Side-chain edits in a nanobody against the Appavirus head-to-tail stopper

The starting design is a 123-residue nanobody (VHH) modelled against the head-to-tail stopper of Appavirus. All structures here are computed, and every statement about binding is a prediction drawn from a modelled interface, not a measurement.

Target sequence: MSDFADIFDDWLTQSVTLRSLLGMTADGPKHADPVPVEDVAVEHARRLVRDSDGREVVSETTLYVPDGKPPFRPGDEVRIGDALATVIRVADFEPFGLFGHKVVNLT

Starting nanobody: QVQLVESGGGLVQAGGSLRLSCAASGSIDSINIMGWYRQAPGKERELVAAILLSGSAGYADSVKGRFTISRDNAKNTVYLQMNSLKPEDTAVYYCNFVLLDFGSDSIRIYDYWGKGTPVTVSS

Structure prediction before any mutation:
Amino acid sequence: MSDFADIFDDWLTQSVTLRSLLGMTADGPKHADPVPVEDVAVEHARRLVRDSDGREVVSETTLYVPDGKPPFRPGDEVRIGDALATVIRVADFEPFGLFGHKVVNLT
Amino acid sequence: QVQLVESGGGLVQAGGSLRLSCAASGSIDSINIMGWYRQAPGKERELVAAILLSGSAGYADSVKGRFTISRDNAKNTVYLQMNSLKPEDTAVYYCNFVLLDFGSDSIRIYDYWGKGTPVTVSS
């Protein structure tokens, strides 16, 4: 278990920018000012996930977020390099003793 | 119902190379994490390498630069290319597959283990 956590840390080399969803307006969603979130793992691979309504949605990118980072919520905006994405879902990722870690699926 | 089958182990002289393979039998959807562990006699099992669905790989310090993990997603197969082998690499090597089932508000986690393939590196 601790050995996997050590290799998992080797993957935590990227940074993203988070803009939390504040609400919906007549002009669409409104997001907060950007906050950098460092030391995350970014996986660029298409996979099918289920959103909060149970619908199957294609996720283009998965984030692995260690404990102690700002919270990600559905509808938040995430920038990875030049790419802009929206959070589809967030779930706990506790295999191998990684308590408090999250898996975040992005559009 | 899913079985993992390792192959490619054996006896090799120090400095030599081996390539381990591990494939799933039966029907499995996409595997999120594939990995290799090893256990030498009298020691605890240790993680050697792991690879994400995207191909991003991580390695234990003791094998960095000598071992390479790769995967073929179409075949649900993971490989470990082991170069510049040392007697300290002698162990039984096990593959491990981790499936993450991404539900609406939770993740279900399934992991599968192979039975192991012995590797002996003679000096």

Numbering is sequential along each chain, not by an antibody scheme. The nanobody's CDR1, CDR2 and framework meet a target helix bearing Phe4, Ile7, Asp10 and Trp11, and CDR2 also reaches target Glu43. CDR3 lies over the target's strand residues Arg47, Val49, Arg89, Ala91 and Val103 and its loop residues Phe93 and Phe96. All edits are in the nanobody. Each mutant is built on and compared with the current lead, initially the starting design.

1. Ser54→Phe replaces a CDR2 residue that rests against target Glu43 and hydrogen-bonds to it through the backbone, while Ser104→Asp alters a CDR3 residue with only marginal contacts. Predicted affinity decreases. The mutant cannot be placed on the target with confidence, so the cause is unclear, though a large ring may suit the acidic Glu43 poorly.

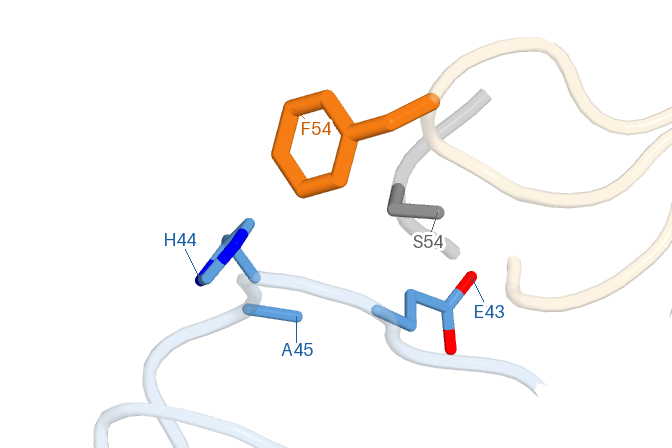
Ser54→Phe near target Glu43, His44 and Ala45, with the old side chain in gray, the new one in orange and target residues in blue. Dashes in these pictures mark polar contacts in a single prediction; some don't hold up in repeat predictions, and the text doesn't count them.

2. Ile31→Asp in CDR1 and Arg108→Asp in CDR3 change residues with no lasting target contact, and Leu100→Arg changes one that leans on target Phe93. Predicted affinity increases, and this mutant becomes the current lead. Asp31 forms a salt bridge with target Arg47. Arg100 keeps the Phe93 contact and adds a hydrogen bond to target Tyr64, while Asp108 makes no lasting contact. Arg100 also sits near the like-charged Arg47, a repulsion that Asp31 may soften. The new polar pairings probably help, but their shares cannot be separated.

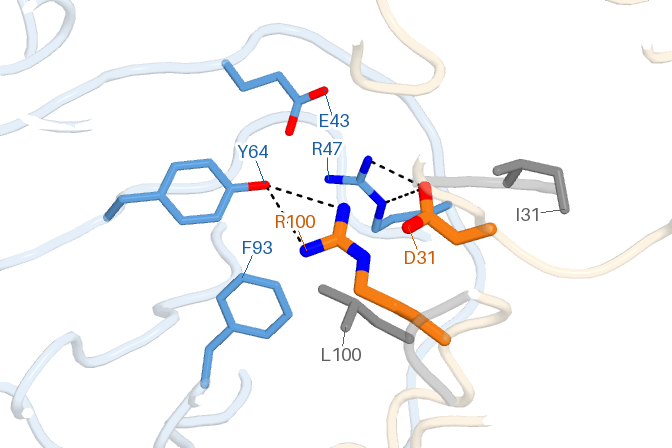
Leu100→Arg and Ile31→Asp with target Glu43, Arg47, Tyr64 and Phe93.

3. Tyr59→Met changes a CDR2 residue that grazes the target helix, and Gly103→Tyr and Ser106→Gln change two CDR3 residues with backbone hydrogen bonds to target Arg89. The result is a decrease in predicted affinity. Tyr103 lies against target Arg50 and Glu56, and Met59 and Gln106 make only slight contact. Both Arg89 bonds disappear and nanobody Ser104 supplies just one replacement, suggesting that the larger residues rearrange the loop unfavorably.

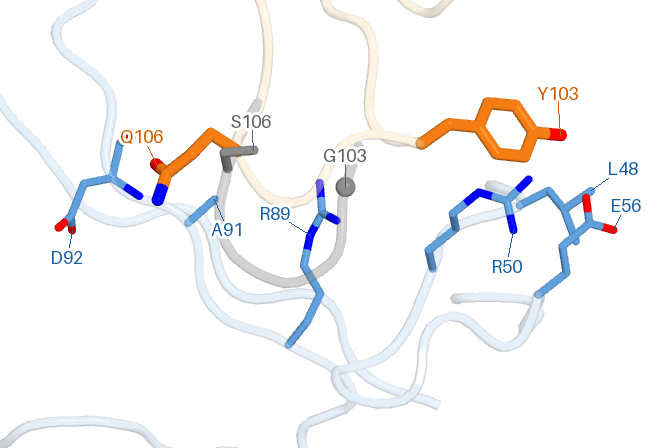
Gly103→Tyr and Ser106→Gln among target residues including Arg50, Glu56, Arg89 and Asp92.

4. Ala57→Glu and Gly58→Met enlarge two CDR2 residues beside target Trp11, to which Ala57 makes a backbone hydrogen bond. Arg100→Met replaces the partner of target Tyr64 and Phe93. Predicted affinity decreases sharply, and no reliable binding mode emerges. Crowding at the helix and methionine's inability to replace the arginine's hydrogen bond are both plausible causes.

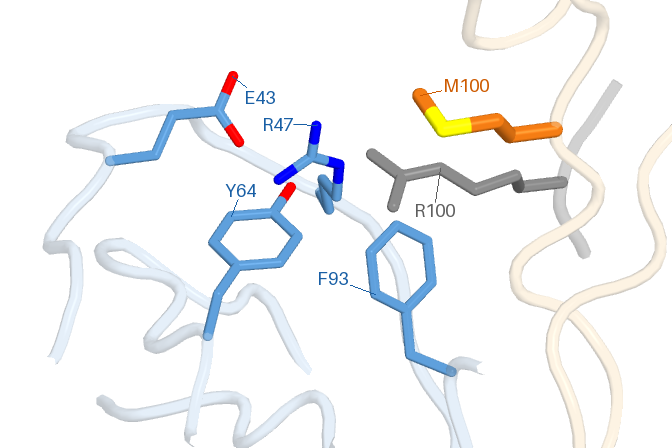
Arg100→Met with target Glu43, Arg47, Tyr64 and Phe93.

5. Ala57→Ile and Ser106→Ile put branched side chains where the current lead makes backbone hydrogen bonds, to target Trp11 and Arg89 respectively. A large decrease in predicted affinity follows, with the placement left uncertain. Even a backbone contact can depend on the side chain, and isoleucine may restrict the conformations these loops need.

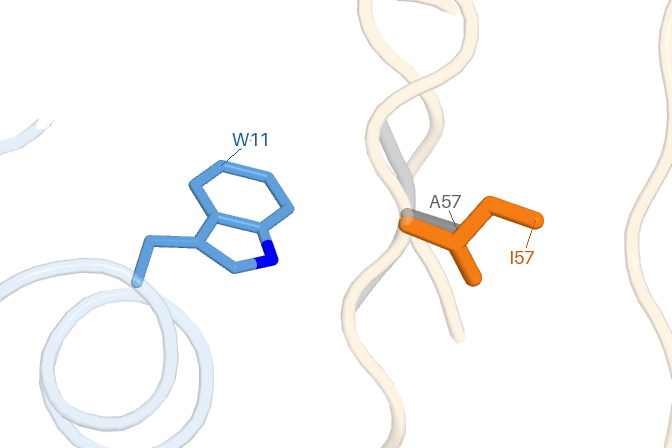
Ala57→Ile beside target Trp11.

6. Asp31→Thr removes the charge paired with target Arg47, and Gly58→Val adds bulk next to the target helix. Phe102→Leu replaces a CDR3 ring nestled among target Arg47, Val49, Arg89 and Asn105. Predicted affinity decreases greatly. The nanobody shifts, with Thr31 hydrogen-bonding to Arg47 and Val58 meeting target Ile7, Asp10 and Trp11, while Leu102 comes away from the target. The added helix contacts apparently cannot make up for the lost ring and salt bridge.

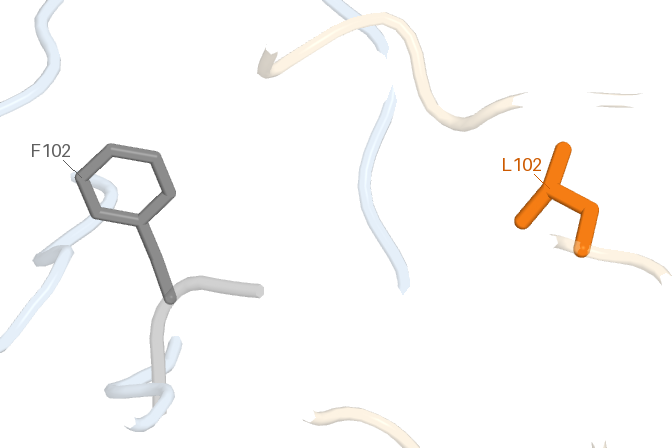
Phe102→Leu, with the earlier nanobody laid onto the mutant's pose and no target residue near enough to draw.

7. Arg100→Leu, Asp101→Leu and Phe102→Leu convert three consecutive CDR3 residues. These respectively hydrogen-bond to target Tyr64, pair with target Arg50, and sit against target Arg47 and Val49. Here predicted affinity decreases steeply, and the model finds no convincing arrangement. Leucine offers no charge, side-chain hydrogen bond or flat face, so it probably serves this largely polar surface poorly.

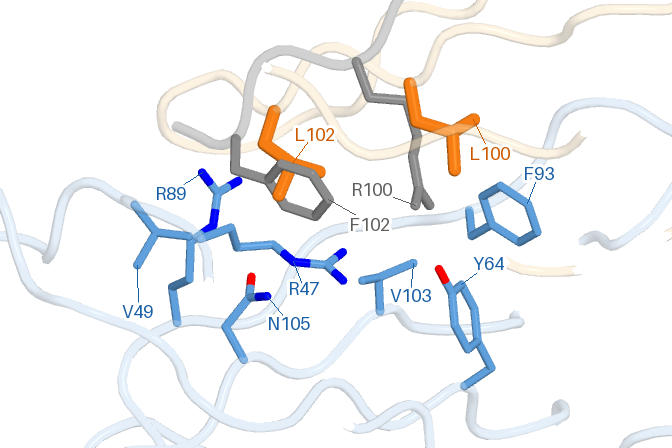
Phe102→Leu and Arg100→Leu among target residues including Arg47, Val49, Tyr64, Arg89 and Phe93.

8. Phe102→Met exchanges the ring beside target Arg47 and Val49 for a flexible chain, and Asp111→Met changes a CDR3 residue touching target Phe96. The mutant's predicted affinity decreases markedly. Met102 still touches Arg47 and makes a backbone hydrogen bond to target Arg89, but no longer packs against target Val49 or Asn105. Met111 has no lasting contact. Hydrophobicity alone seems insufficient at position 102, although the second edit may contribute.

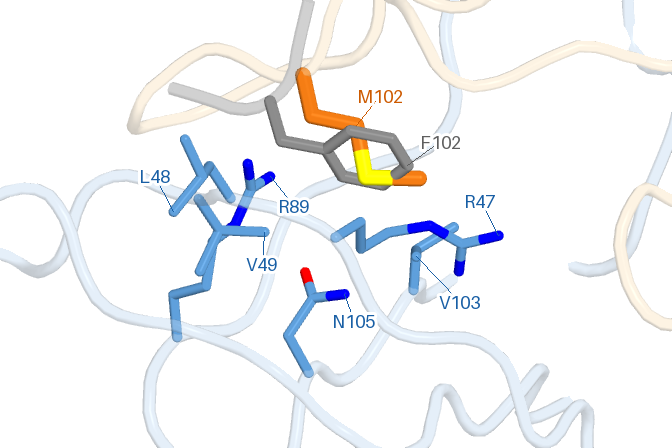
Phe102→Met with target residues including Arg47, Val49, Arg89 and Asn105.

9. Phe102→Leu is combined with Ile109→Pro and Asp111→Ser, which replace CDR3 residues lying against the target loop, the former at Phe93 and Pro95 and the latter at Phe96. Predicted affinity decreases by a wide margin, and no dependable complex is obtained. Besides the loss of the ring, proline may distort the CDR3 backbone.

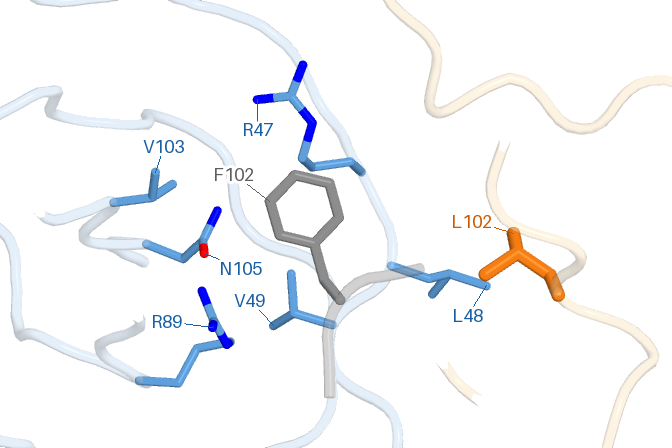
Phe102→Leu, laid onto the current lead's pose, with target residues including Arg47, Val49, Arg89 and Asn105.

10. Leu52→Phe and Ser56→Gly alter two CDR2 residues that touch target Trp11, with Leu52 also reaching target Glu43. Predicted affinity increases greatly, and the mutant becomes the current lead, retaining the edits of mutant 2. Phe52 settles among target Phe4, Phe8, Trp11 and Tyr64, while Gly56 only brushes the helix. The nanobody repositions: its Tyr59 gains a backbone hydrogen bond with target Ile7, and its Lys64 trades target Asp10 for Asp6 and Asp9. Filling the aromatic cluster probably drives the gain, with glycine perhaps making room.

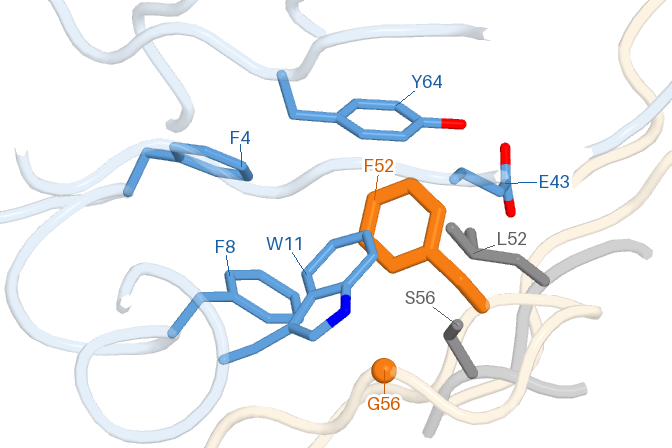
Leu52→Phe and Ser56→Gly with target Phe4, Phe8, Trp11, Glu43 and Tyr64.

11. Asp31→Glu lengthens the partner of target Arg47, Phe52→Trp enlarges the ring in the target's aromatic cluster, and Phe102→Leu replaces the ring against target Arg47, Val49 and Asn105. Predicted affinity decreases substantially. Glu31 loses the salt bridge and hydrogen-bonds to target Tyr64, which nanobody Arg100 no longer does. Trp52 reaches target Phe93 and His101 but leaves Phe4, and Leu102 loses Val49 and Asn105. Exact size and shape seem to matter even when the chemistry is similar.

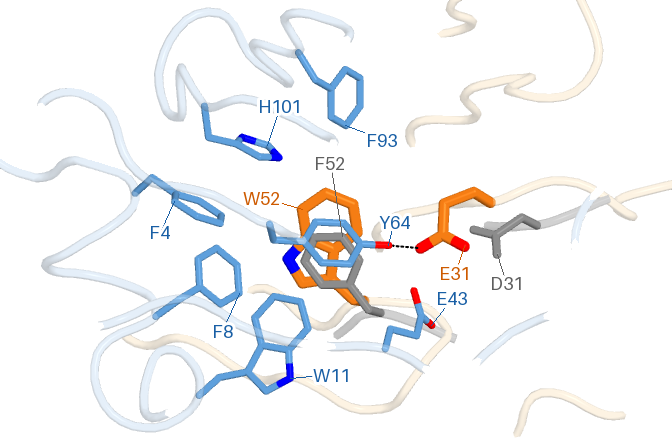
Phe52→Trp and Asp31→Glu with target residues including Phe4, Phe8, Trp11, Tyr64 and Phe93.

12. Three CDR3 edits are combined: Phe102→Arg at the ring beside target Arg47, Gly103→Gln at a residue now backbone-bonded to target Arg50, and Ile107→Leu at one lying on target Ala91, Phe93 and Val103. The decrease in predicted affinity is large. Arg102 and Leu107 hold no lasting contact, and Gln103 scarcely reaches Arg50. The target's arginines may repel the added positive charge, helping to lift the loop away.

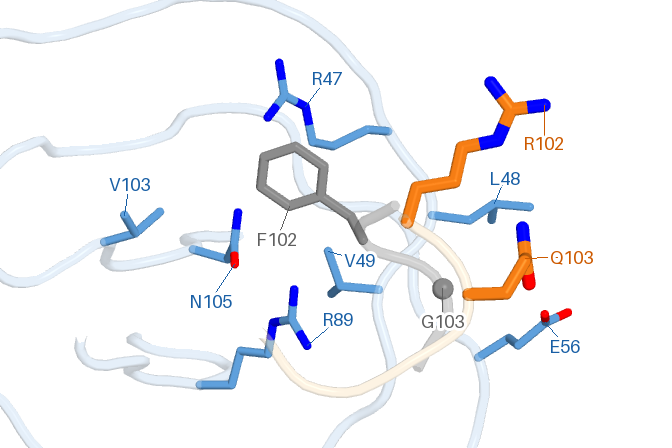
Phe102→Arg and Gly103→Gln among target residues including Arg47, Val49, Glu56 and Arg89.

13. Asp31→Gln neutralizes the partner of target Arg47, and Gly56→Met adds a side chain where the nanobody skims target Phe8 and Trp11. Predicted affinity decreases considerably. Gln31 hydrogen-bonds to the backbone of target Leu48, and Met56 meets target Trp11 and Glu43. The binding position shifts, and nanobody Lys64 loses target Asp6 and Asp9. Methionine may push the nanobody out of register, compounding the loss of the salt bridge.

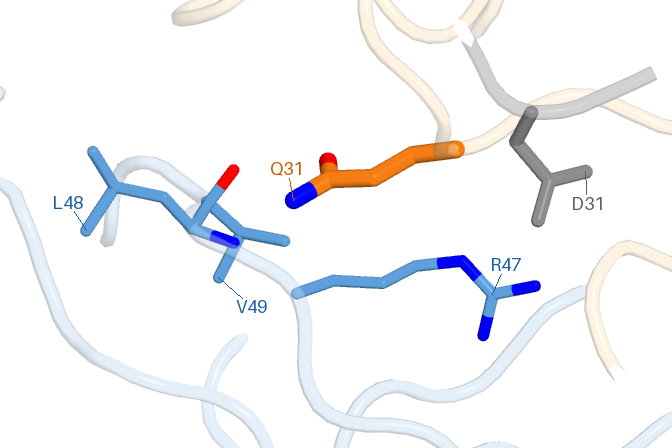
Asp31→Gln near target Arg47, Leu48 and Val49.

14. Asp31→Phe and Arg100→Phe replace the charged partners of target Arg47 and Tyr64, and Ala57→Thr enlarges a residue in light contact with the target helix. For this mutant, predicted affinity decreases strongly. Phe31 finds no lasting partner, and Phe100 and Thr57 only graze the target. The rings apparently give up a salt bridge and a hydrogen bond without finding useful packing.

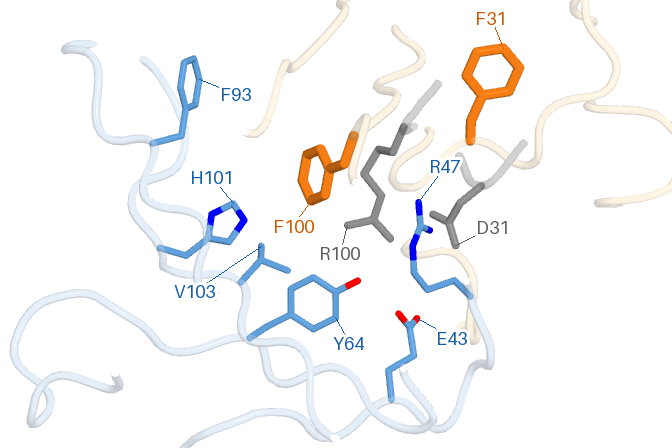
Arg100→Phe and Asp31→Phe with target residues including Glu43, Arg47, Tyr64 and Phe93.

15. Phe52→Leu restores the starting residue at the target's aromatic cluster, and Ile109→Val shortens a side chain resting on target Phe93. Predicted affinity decreases sharply. Leu52 returns to target Trp11 and Glu43, giving up Phe4, Phe8 and Tyr64, and Val109 loses its contact. Since Gly56 remains, this supports a role for Phe52 in the gain of mutant 10, although the valine prevents a clean test.

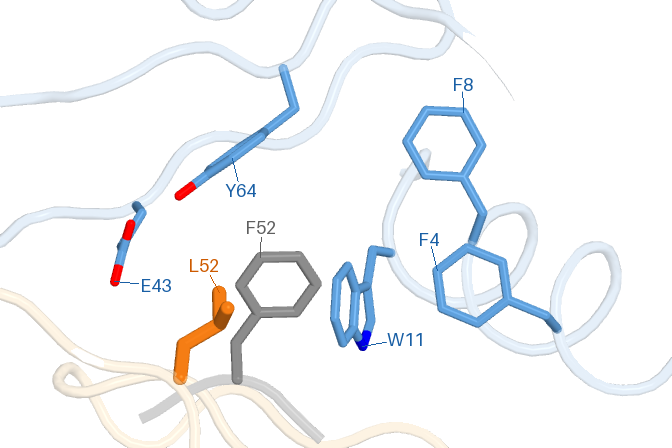
Phe52→Leu with target Phe4, Phe8, Trp11, Glu43 and Tyr64.

16. Gly58→Ser and Asp105→Tyr change residues in slight contact with the target, the first at Ile7 and Phe8 and the second at Arg50 and Arg89. There is a steep decrease in predicted affinity, and the placement is unreliable. Such light contacts do not explain it, though the helix may leave little room at position 58 and the arginines may favor a nearby negative charge.

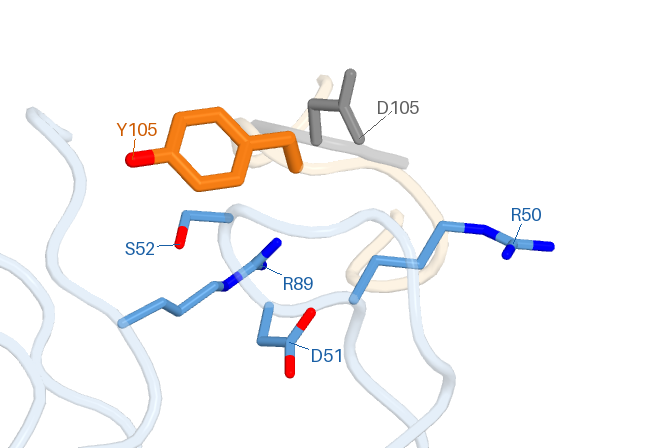
Asp105→Tyr near target Arg50, Asp51, Ser52 and Arg89.

17. Asp31→Phe replaces the partner of target Arg47, Phe52→Arg replaces the ring in the target's aromatic cluster, and Ser104→Pro changes a residue backbone-bonded to target Arg89. Predicted affinity decreases greatly, with no trustworthy model of the complex. Any of the three could be responsible, since they remove a salt bridge, put a charge at a hydrophobic site and constrain the CDR3 backbone.

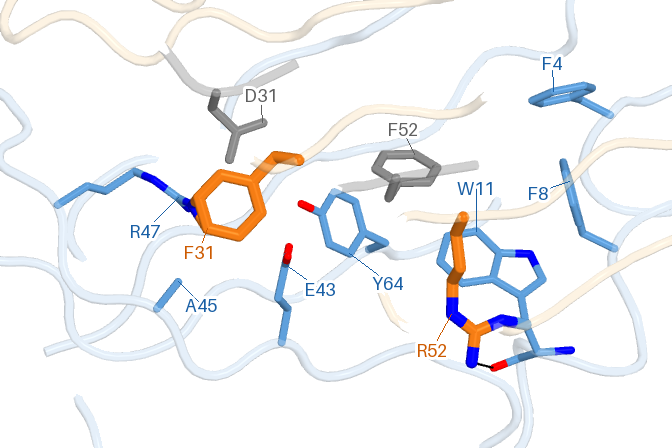
Phe52→Arg and Asp31→Phe with target residues including Phe4, Phe8, Trp11, Arg47 and Tyr64.

18. Gly58→Ser, next to target Ile7 and Phe8, is paired with Ser104→Asp at the backbone contact with target Arg89. A large decrease in predicted affinity results, and the nanobody's position is unresolved. Every mutant that replaces Gly58 fares much worse, suggesting a need for glycine, but none isolates it, and Asp104 also appears in the weaker mutant 1.

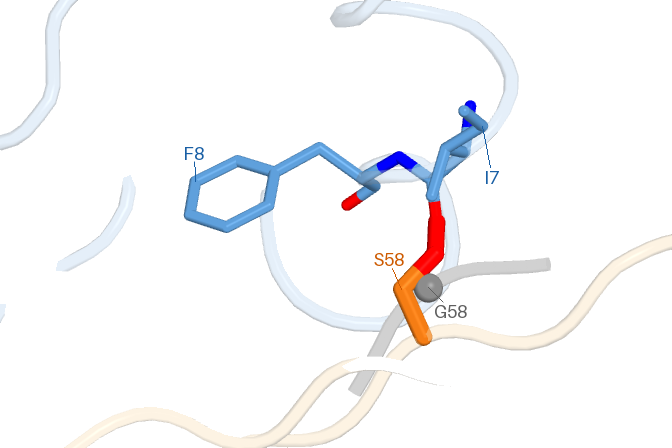
Gly58→Ser beside target Ile7 and Phe8.

The best design overall is mutant 10, which carries Ile31→Asp, Leu52→Phe, Ser56→Gly, Leu100→Arg and Arg108→Asp. Its predicted affinity is far above that of the start, and its interface is modelled with moderate confidence.

Final nanobody: QVQLVESGGGLVQAGGSLRLSCAASGSIDSDNIMGWYRQAPGKERELVAAIFLSGGAGYADSVKGRFTISRDNAKNTVYLQMNSLKPEDTAVYYCNFVLRDFGSDSIDIYDYWGKGTPVTVSS

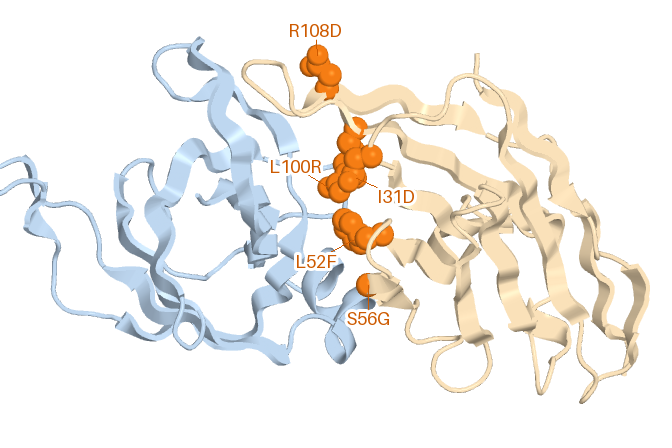
The final complex, with the target in pale blue, the nanobody in pale orange and side chains that differ from the start as orange spheres.

The predictions favor a binder with two phenylalanine anchors, one at position 52 among target Phe4, Phe8, Trp11 and Tyr64, and one at 102 against target Arg47, Val49 and Asn105. Between them, they favor a short acidic side chain at 31 to pair with target Arg47 and an arginine at 100 to reach target Tyr64 and Phe93. Isoleucines at 107 and 109 cover target Phe93. Small residues at 54, 103 and 104 hydrogen-bond to target Glu43, Arg50 and Arg89, and nanobody Lys64 pairs with target Asp9.

The predictions disfavor replacing either anchor, adding bulk at positions 56 to 58 beside the target helix, swapping the charged contacts for hydrophobic ones, and putting proline in CDR3. Because every mutant combines edits, these preferences are inferred, and are best supported where they recur, as at positions 31, 52 and 102.